Biochemist: The target is a helix-turn-helix transcriptional regulator from Bacteroidota.

Its sequence is: MKTNACSFNKNPHPSPSASLKAIADTIYVIGGKWRLQIIVAVSERPRRFNELQRLLTGISARVLSNELKELELIGFIVRRVDAQTTPVLINYTLADYSFSLHEVVQAMIRWGLSHQELVKHSKP

The starting minibinder is: SSAVEKAYERGREFVRELYIQVREVYERYMEQYEEAKKEGDEKRAKRAAEILEYLRSLLNLSAKLLQ

Here is the predicted structure of the unmutated complex.
Amino acid sequence: MKTNACSFNKNPHPSPSASLKAIADTIYVIGGKWRLQIIVAVSERPRRFNELQRLLTGISARVLSNELKELELIGFIVRRVDAQTTPVLINYTLADYSFSLHEVVQAMIRWGLSHQELVKHSKP
Amino acid sequence: SSAVEKAYERGREFVRELYIQVREVYERYMEQYEEAKKEGDEKRAKRAAEILEYLRSLLNLSAKLLQ
Repeated sequence: MKTNACSFNKNPHPSPSASLKAIADTIYVIGGKWRLQIIVAVSERPRRFNELQRLLTGISARVLSNELKELELIGFIVRRVDAQTTPVLINYTLADYSFSLHEVVQAMIRWGLSHQELVKHSKP
Repeated sequence: SSAVEKAYERGREFVRELYIQVREVYERYMEQYEEAKKEGDEKRAKRAAEILEYLRSLLNLSAKLLQ
């Protein structure tokens, strides 16, 4: 019995190791106290550092700076310098592909709501 | 550009939906917190309170962004 020629296409399935790394990167981005909130804030529009600090009540400048560096390093947020302004304007924006993270967050919420209903009816 | 503007329009829609959904999750954890307190289950109450604190932060942020 011959298999379908689609196994020859250019869209290979990710290996188990690559899939685990992708999941770990996602958990890293959304698993902290501040990272999801930062992503939510820059989803609405570009933000300057001081705007983010004001929006994220209770965050220190040191923590915010570290979180932004980490999110930039892994490619979820982009730091943009507008050298045409006086003084120079620095904005943080969501990277283009990172807008798809919204669907992941929505799925997590839907699953969590379903889980709460299940727990209510089967509490040990 | 127009593509960027569309992305941020979707981002604003996301924030509105997040607010609605997180508020529902918050209300359900408040019920769990109250049940745990009524039953004297301090571990369950503490866990619910920690989750409620996080959800309140997310609700407050979402509300600020929608103003």

Structural biologist: All the structures and binding changes here are computed predictions, not measurements.

Biochemist: The first mutant has glycine in place of the binder's Leu61. What happens?

Structural biologist: Leu61, on the second helix, rests against the target's Gln37, Val40, Leu55 and Leu56. The result is a large predicted loss, with no reliable binding pose. Glycine probably leaves this mostly hydrophobic patch uncovered and may loosen the helix. The starting design remains our reference.

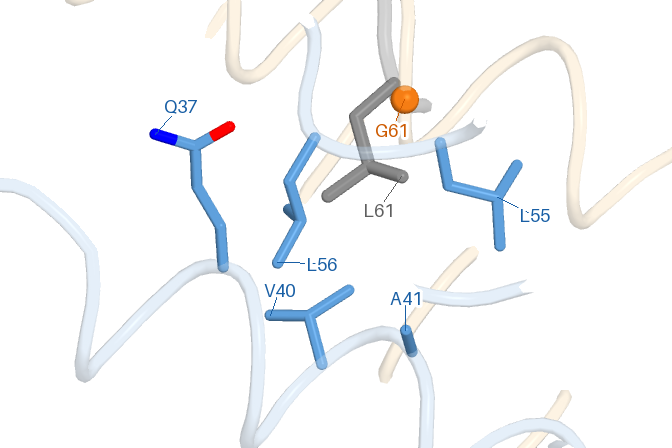
Glycine in place of Leu61, with the old residue gray, the new one orange, and target Gln37, Val40, Leu55 and Leu56 blue. Only one of the repeated predictions is pictured each time, with dashes for its possible hydrogen bonds; the description keeps to bonds found in a majority of the models.

Biochemist: What about tryptophan in place of Gln21, glutamine in place of Glu39, tryptophan in place of Arg44 and phenylalanine in place of Leu61?

Structural biologist: Gln21, on the binder's first helix, hydrogen-bonds to target Gln106 and touches Ile109. Leu61 covers the patch just described, while the other two have no stable target contacts. This gives a large predicted loss, and the binder cannot be placed with confidence. Bulky rings at 21 or 61 may not fit, but the effects can't be separated.

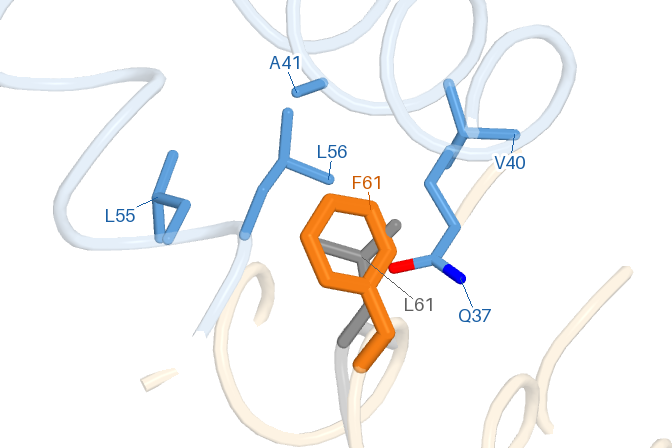
Phenylalanine in place of Leu61, beside target Gln37, Val40, Leu55 and Leu56.

Biochemist: And glycine in place of Ser57?

Structural biologist: That second-helix serine only grazes target Gln37. The mutant shows a predicted gain and becomes the reference. Glycine also just brushes Gln37, but binder Leu58 now settles against it. Binder Glu31 loses its salt bridge to target Lys120, and binder Leu65 leaves target Ala41. Removing the side chain may let the helix sit a little differently.

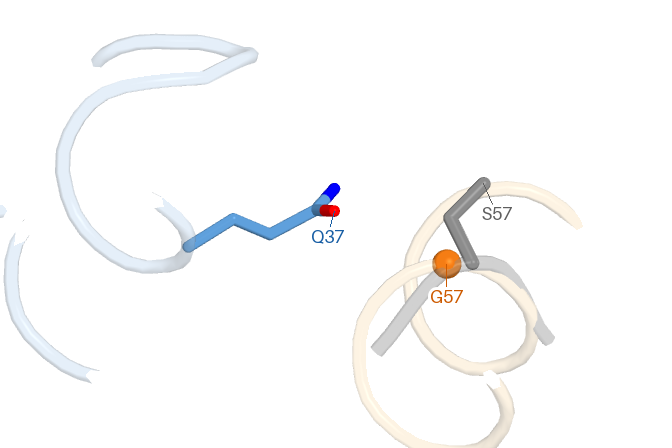
Glycine in place of Ser57, near target Gln37.

Biochemist: Next is tryptophan in place of Phe14, aspartate in place of Gln21, leucine in place of Val25 and phenylalanine in place of Arg28.

Structural biologist: All lie along the first helix. Phe14 touches target His102 and Val105, Gln21 meets Gln106 and Ile109, and Val25 and Arg28 touch Leu113, with the arginine also pairing with target Glu117. Together they bring a predicted gain, and all four carry forward.

Trp14 spreads across target Leu36, Ile39, Val40, Ser43, His102 and Val105 and hydrogen-bonds to Gln106. Asp21 preserves the bond to Gln106, both it and Leu25 touch target Ile109 and Leu113, and Phe28 lies against target Gln116 and Lys120. Binder Tyr54 also bonds to the backbone of target Ile30. Broader hydrophobic coverage plausibly helps, though this mutant can't single out one substitution.

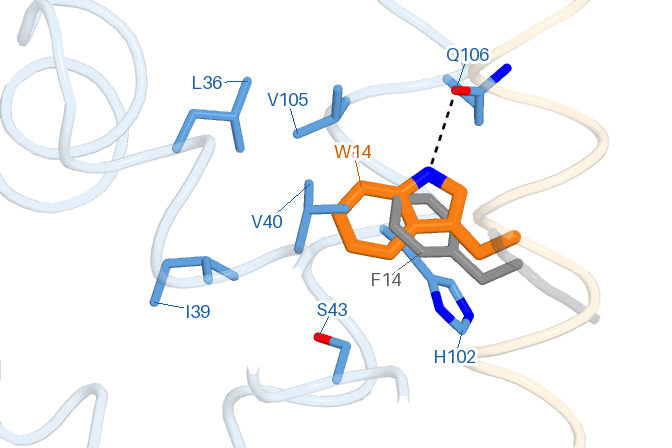
Tryptophan in place of Phe14, among target Leu36, Val40, His102, Val105 and Gln106.

Biochemist: How about alanine in place of Glu39, with valine in place of Leu61?

Structural biologist: Glu39 has no lasting target contact, and Leu61 touches target Gln37, Val40 and Leu55. A predicted gain makes this pair the new reference. Val61 keeps Gln37 and Val40, Ala39 stays out of the interface, and binder Leu65 reaches target Glu44. A compact hydrophobic side chain may suffice at 61, or alanine may steady the first helix.

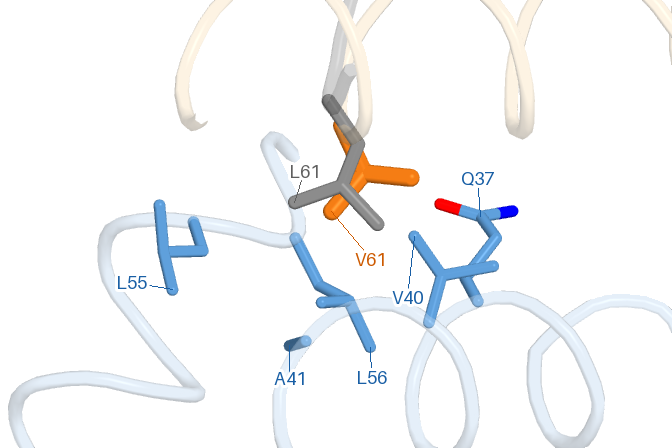
Valine in place of Leu61, with target Gln37, Val40 and Leu55.

Biochemist: What does arginine in place of Tyr8 do?

Structural biologist: Tyr8, early in the first helix, nestles among target Ser43, Glu44, Arg45, Pro46 and Phe99. The predicted loss is large. Arginine touches only Arg45, and binder Arg12 and Trp14 lose their respective hydrogen bonds to target Glu44 and Gln106. A flexible, charged chain seems a poor replacement for a broad ring here.

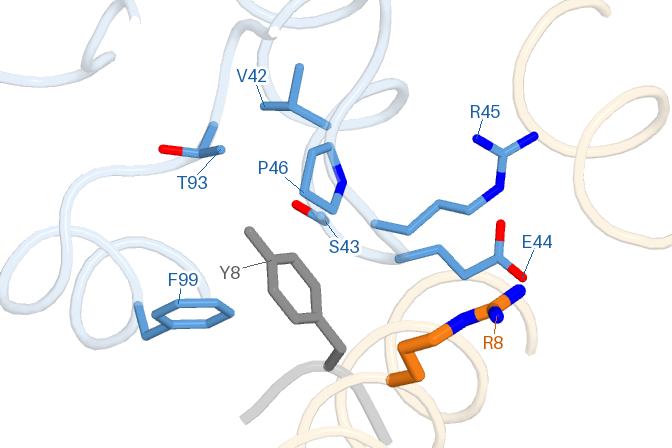
Arginine in place of Tyr8, among target Ser43, Glu44, Arg45, Pro46 and Phe99.

Biochemist: And arginine in place of Glu24?

Structural biologist: Glu24 leans on target Leu113. Predicted binding is essentially unchanged, so the reference stays. Arginine makes the same contact, which suggests that the side chain's carbon stretch matters more than its charge.

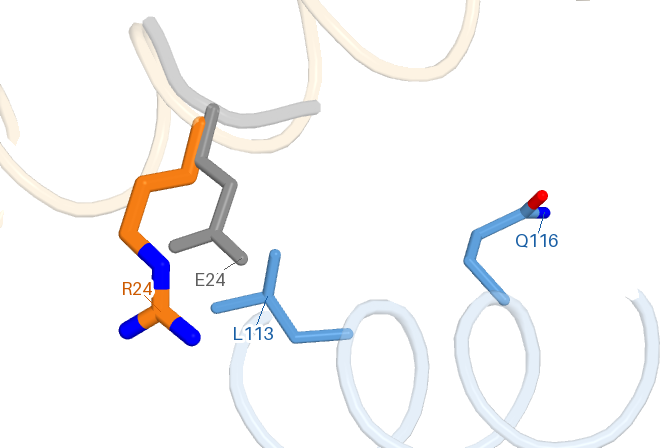
Arginine in place of Glu24, near target Leu113 and Gln116.

Biochemist: What about asparagine in place of Ser2?

Structural biologist: Ser2 sits in the binder's opening loop, with no persistent target contact. The prediction is about level, and the substitution isn't kept. Asparagine finds no partner either, which probably explains it.

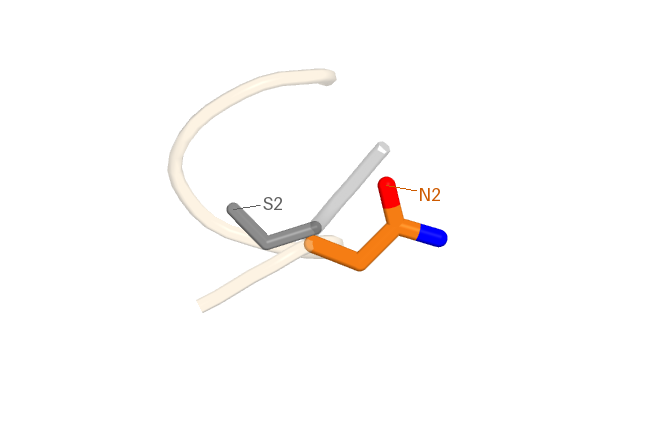
Asparagine in place of Ser2, with no target residue near enough to show.

Biochemist: Suppose we have glycine in place of Ala3 and arginine in place of Tyr8.

Structural biologist: Ala3 is off the interface, while Tyr8 occupies the niche by target Pro46 and Phe99. This is a large predicted loss. Arg8 forms a salt bridge with target Glu44 but lies close to the like-charged Arg45, and binder Arg12 again loses its bond to the target backbone. Since arginine alone also fares badly, the missing ring is the likelier cause.

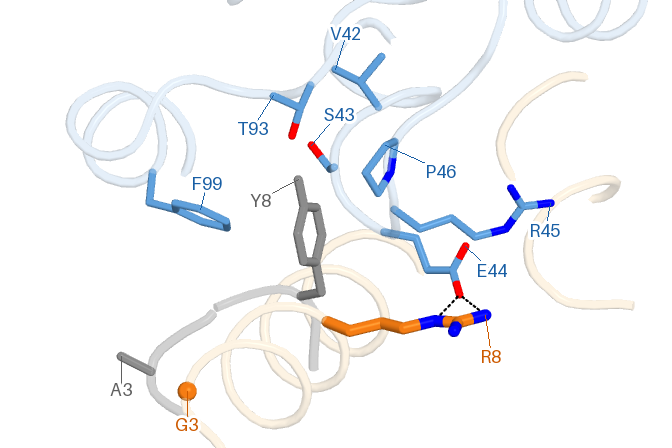
Arginine in place of Tyr8 and glycine in place of Ala3, with target Glu44, Arg45 and Phe99.

Biochemist: How does tyrosine in place of Leu25 fare?

Structural biologist: Leu25 touches target Leu113, and replacing it gives a predicted loss. Yet tyrosine contacts target Ile109, Gly112 and Leu113 and hydrogen-bonds to the backbone of the latter two. The contacts don't explain this result.

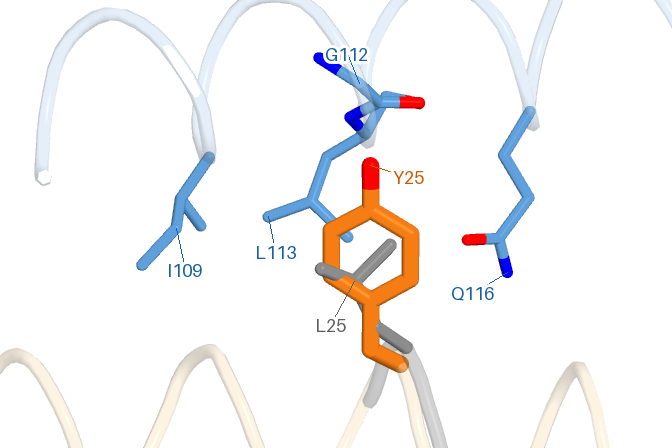
Tyrosine in place of Leu25, beside target Ile109, Gly112 and Leu113.

Biochemist: What comes of tyrosine in place of Arg12, with phenylalanine in place of Leu18?

Structural biologist: Both are on the first helix. Arg12 lies against target Glu44 and bonds to its backbone, while Leu18 touches target Val40. The pair brings a large predicted loss and no dependable pose. Losing the hydrogen bond, crowding position 18, or both could be responsible.

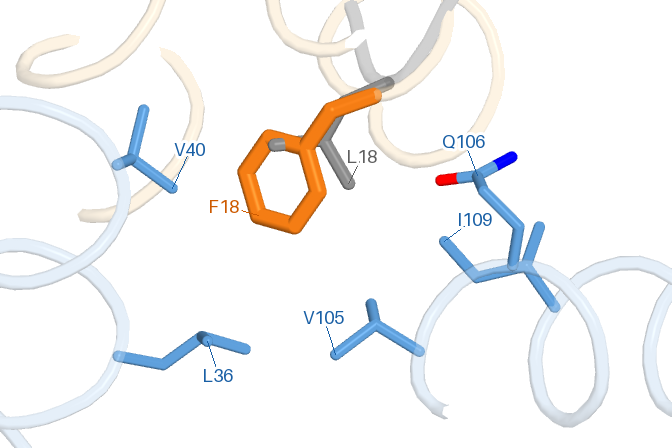
Phenylalanine in place of Leu18, overlaid on the reference pose near target Leu36, Val40, Val105 and Ile109.

Biochemist: And proline in place of Gly57?

Structural biologist: Gly57 scarcely reaches target Gln37. The outcome is a predicted loss, although proline makes fuller contact with that glutamine. Proline lacks the backbone amide hydrogen that a helix uses, so it may distort the second helix. The reference keeps its glycine.

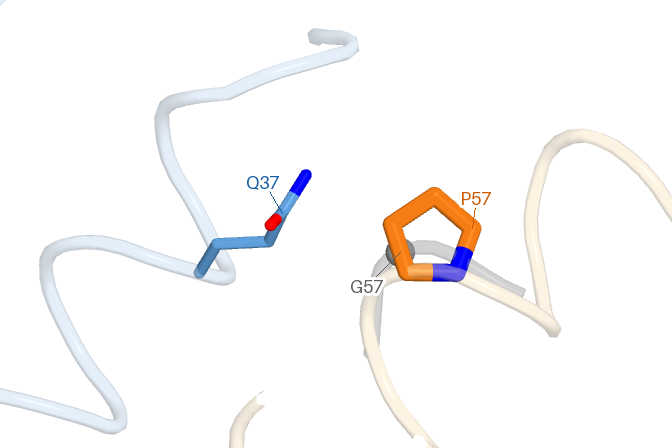
Proline in place of Gly57, next to target Gln37.

Biochemist: Now take phenylalanine in place of Tyr8, serine in place of Leu18, histidine in place of Leu25 and methionine in place of Phe28.

Structural biologist: Tyr8 fills its niche, Leu18 meets target Val40, Leu25 meets Leu113, and Phe28 meets Gln116 and Lys120. A large predicted loss follows, with the binder's placement uncertain. Polar residues replacing both leucines are plausible culprits, though no substitution is isolated.

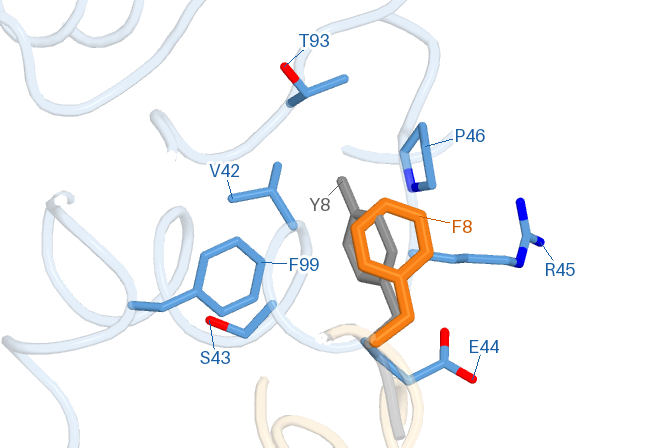
Phenylalanine in place of Tyr8, overlaid on the reference pose near target Glu44, Arg45, Pro46 and Phe99.

Biochemist: What about asparagine in place of Leu18 on its own?

Structural biologist: Leu18's only steady partner is target Val40. The predicted loss is large, and no convincing pose emerges. Asparagine is close to leucine in size but polar, so this spot probably needs a hydrophobic side chain.

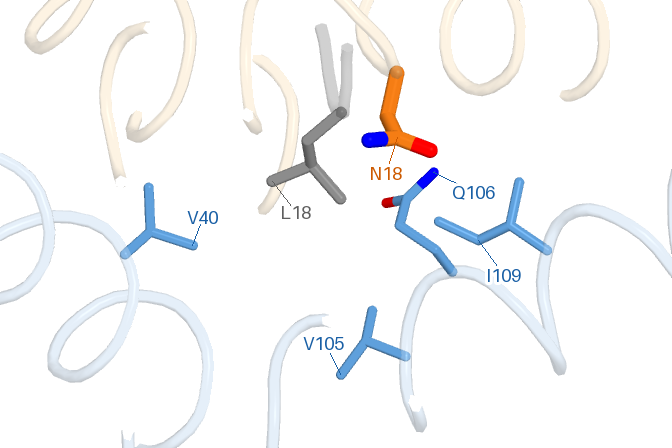
Asparagine in place of Leu18, overlaid on the reference pose near target Val40, Val105 and Ile109.

Biochemist: Consider glutamate in place of Ala7, glutamate in place of Gly11, leucine in place of Arg12 and arginine in place of Leu65.

Structural biologist: Ala7 touches target Phe99, Gly11 skims Ser43 and His102, Arg12 bonds to Glu44, and Leu65 covers Val40, Glu44 and Leu55. This mutant suffers a large predicted loss and has no trustworthy pose. Charges in tight or hydrophobic spots may be to blame, as may the removal of Arg12.

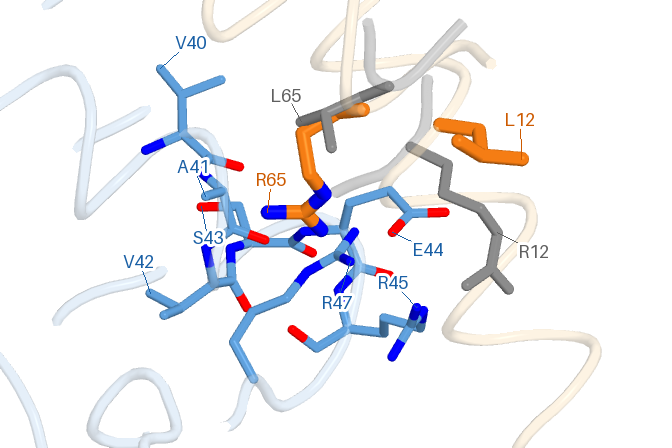
Arginine in place of Leu65 and leucine in place of Arg12, overlaid on the reference pose near target Val40, Glu44 and Arg45.

Biochemist: And glutamate in place of Trp14, asparagine in place of Leu18, histidine in place of Glu24 and lysine in place of Glu35?

Structural biologist: Trp14 and Leu18 cover the surface around target Val40, Glu24 touches target Leu113, and Glu35 pairs with target Lys123. Again there is a large predicted loss, without a clear pose. Asn18 alone does similar damage, so the others' share is unknown, though a charge replacing tryptophan's ring seems unlikely to help.

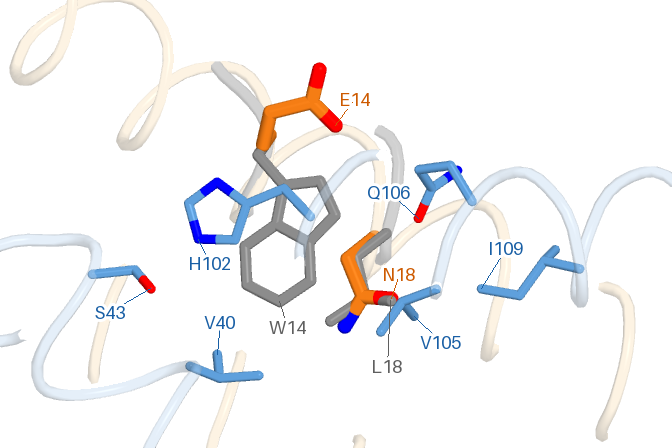
Glutamate in place of Trp14 and asparagine in place of Leu18, overlaid on the reference pose near target Val40, His102, Val105 and Gln106.

Biochemist: What happens with phenylalanine in place of Trp14?

Structural biologist: Trp14 contacts target Val40, Ser43, His102, Val105 and Gln106, hydrogen-bonding to Gln106 and the His102 backbone. Going back gives a predicted loss. Phenylalanine makes neither bond and misses Val40 and Ser43, and binder Asp21 also loses its bond to Gln106. This isolates a contribution from tryptophan, probably through its larger ring and its NH group.

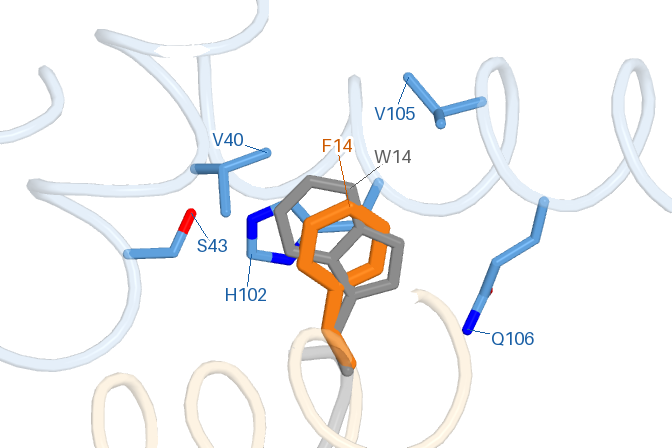
Phenylalanine in place of Trp14, among target Val40, Ser43, His102, Val105 and Gln106.

Biochemist: Which design comes out best overall?

Structural biologist: The reference carrying Trp14, Asp21, Leu25, Phe28, Ala39, Gly57 and Val61. It shows a large predicted gain over the start, with a confidently modelled interface.

Its sequence is: SSAVEKAYERGREWVRELYIDVRELYEFYMEQYEEAKKAGDEKRAKRAAEILEYLRGLLNVSAKLLQ

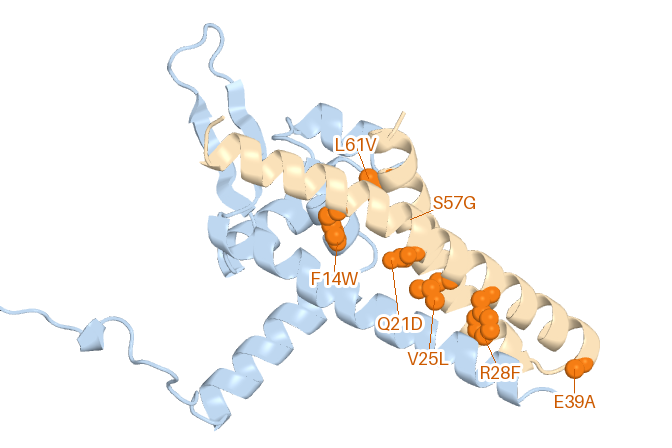
The final complex, with the target pale blue, the binder pale orange and the side chains that differ from the start as orange spheres.

Biochemist: So what does this target want from a binder?

Structural biologist: On the first helix, the predictions favor tyrosine at 8 beside target Pro46 and Phe99, tryptophan at 14 between target Val40 and Gln106, and leucine at 18 against Val40. Leucine is preferred over tyrosine at 25. Binder Arg12, Asp21 and Phe28 add contacts, though their individual worth is untested.

On the second helix, the predictions favor glycine at 57 and aliphatic side chains at 61 and probably 65, over the target's Val40 patch. They disfavor arginine at 8, a polar residue at 18, proline at 57 and stripping the side chain from 61. Binder positions 2 and 24 appear tolerant.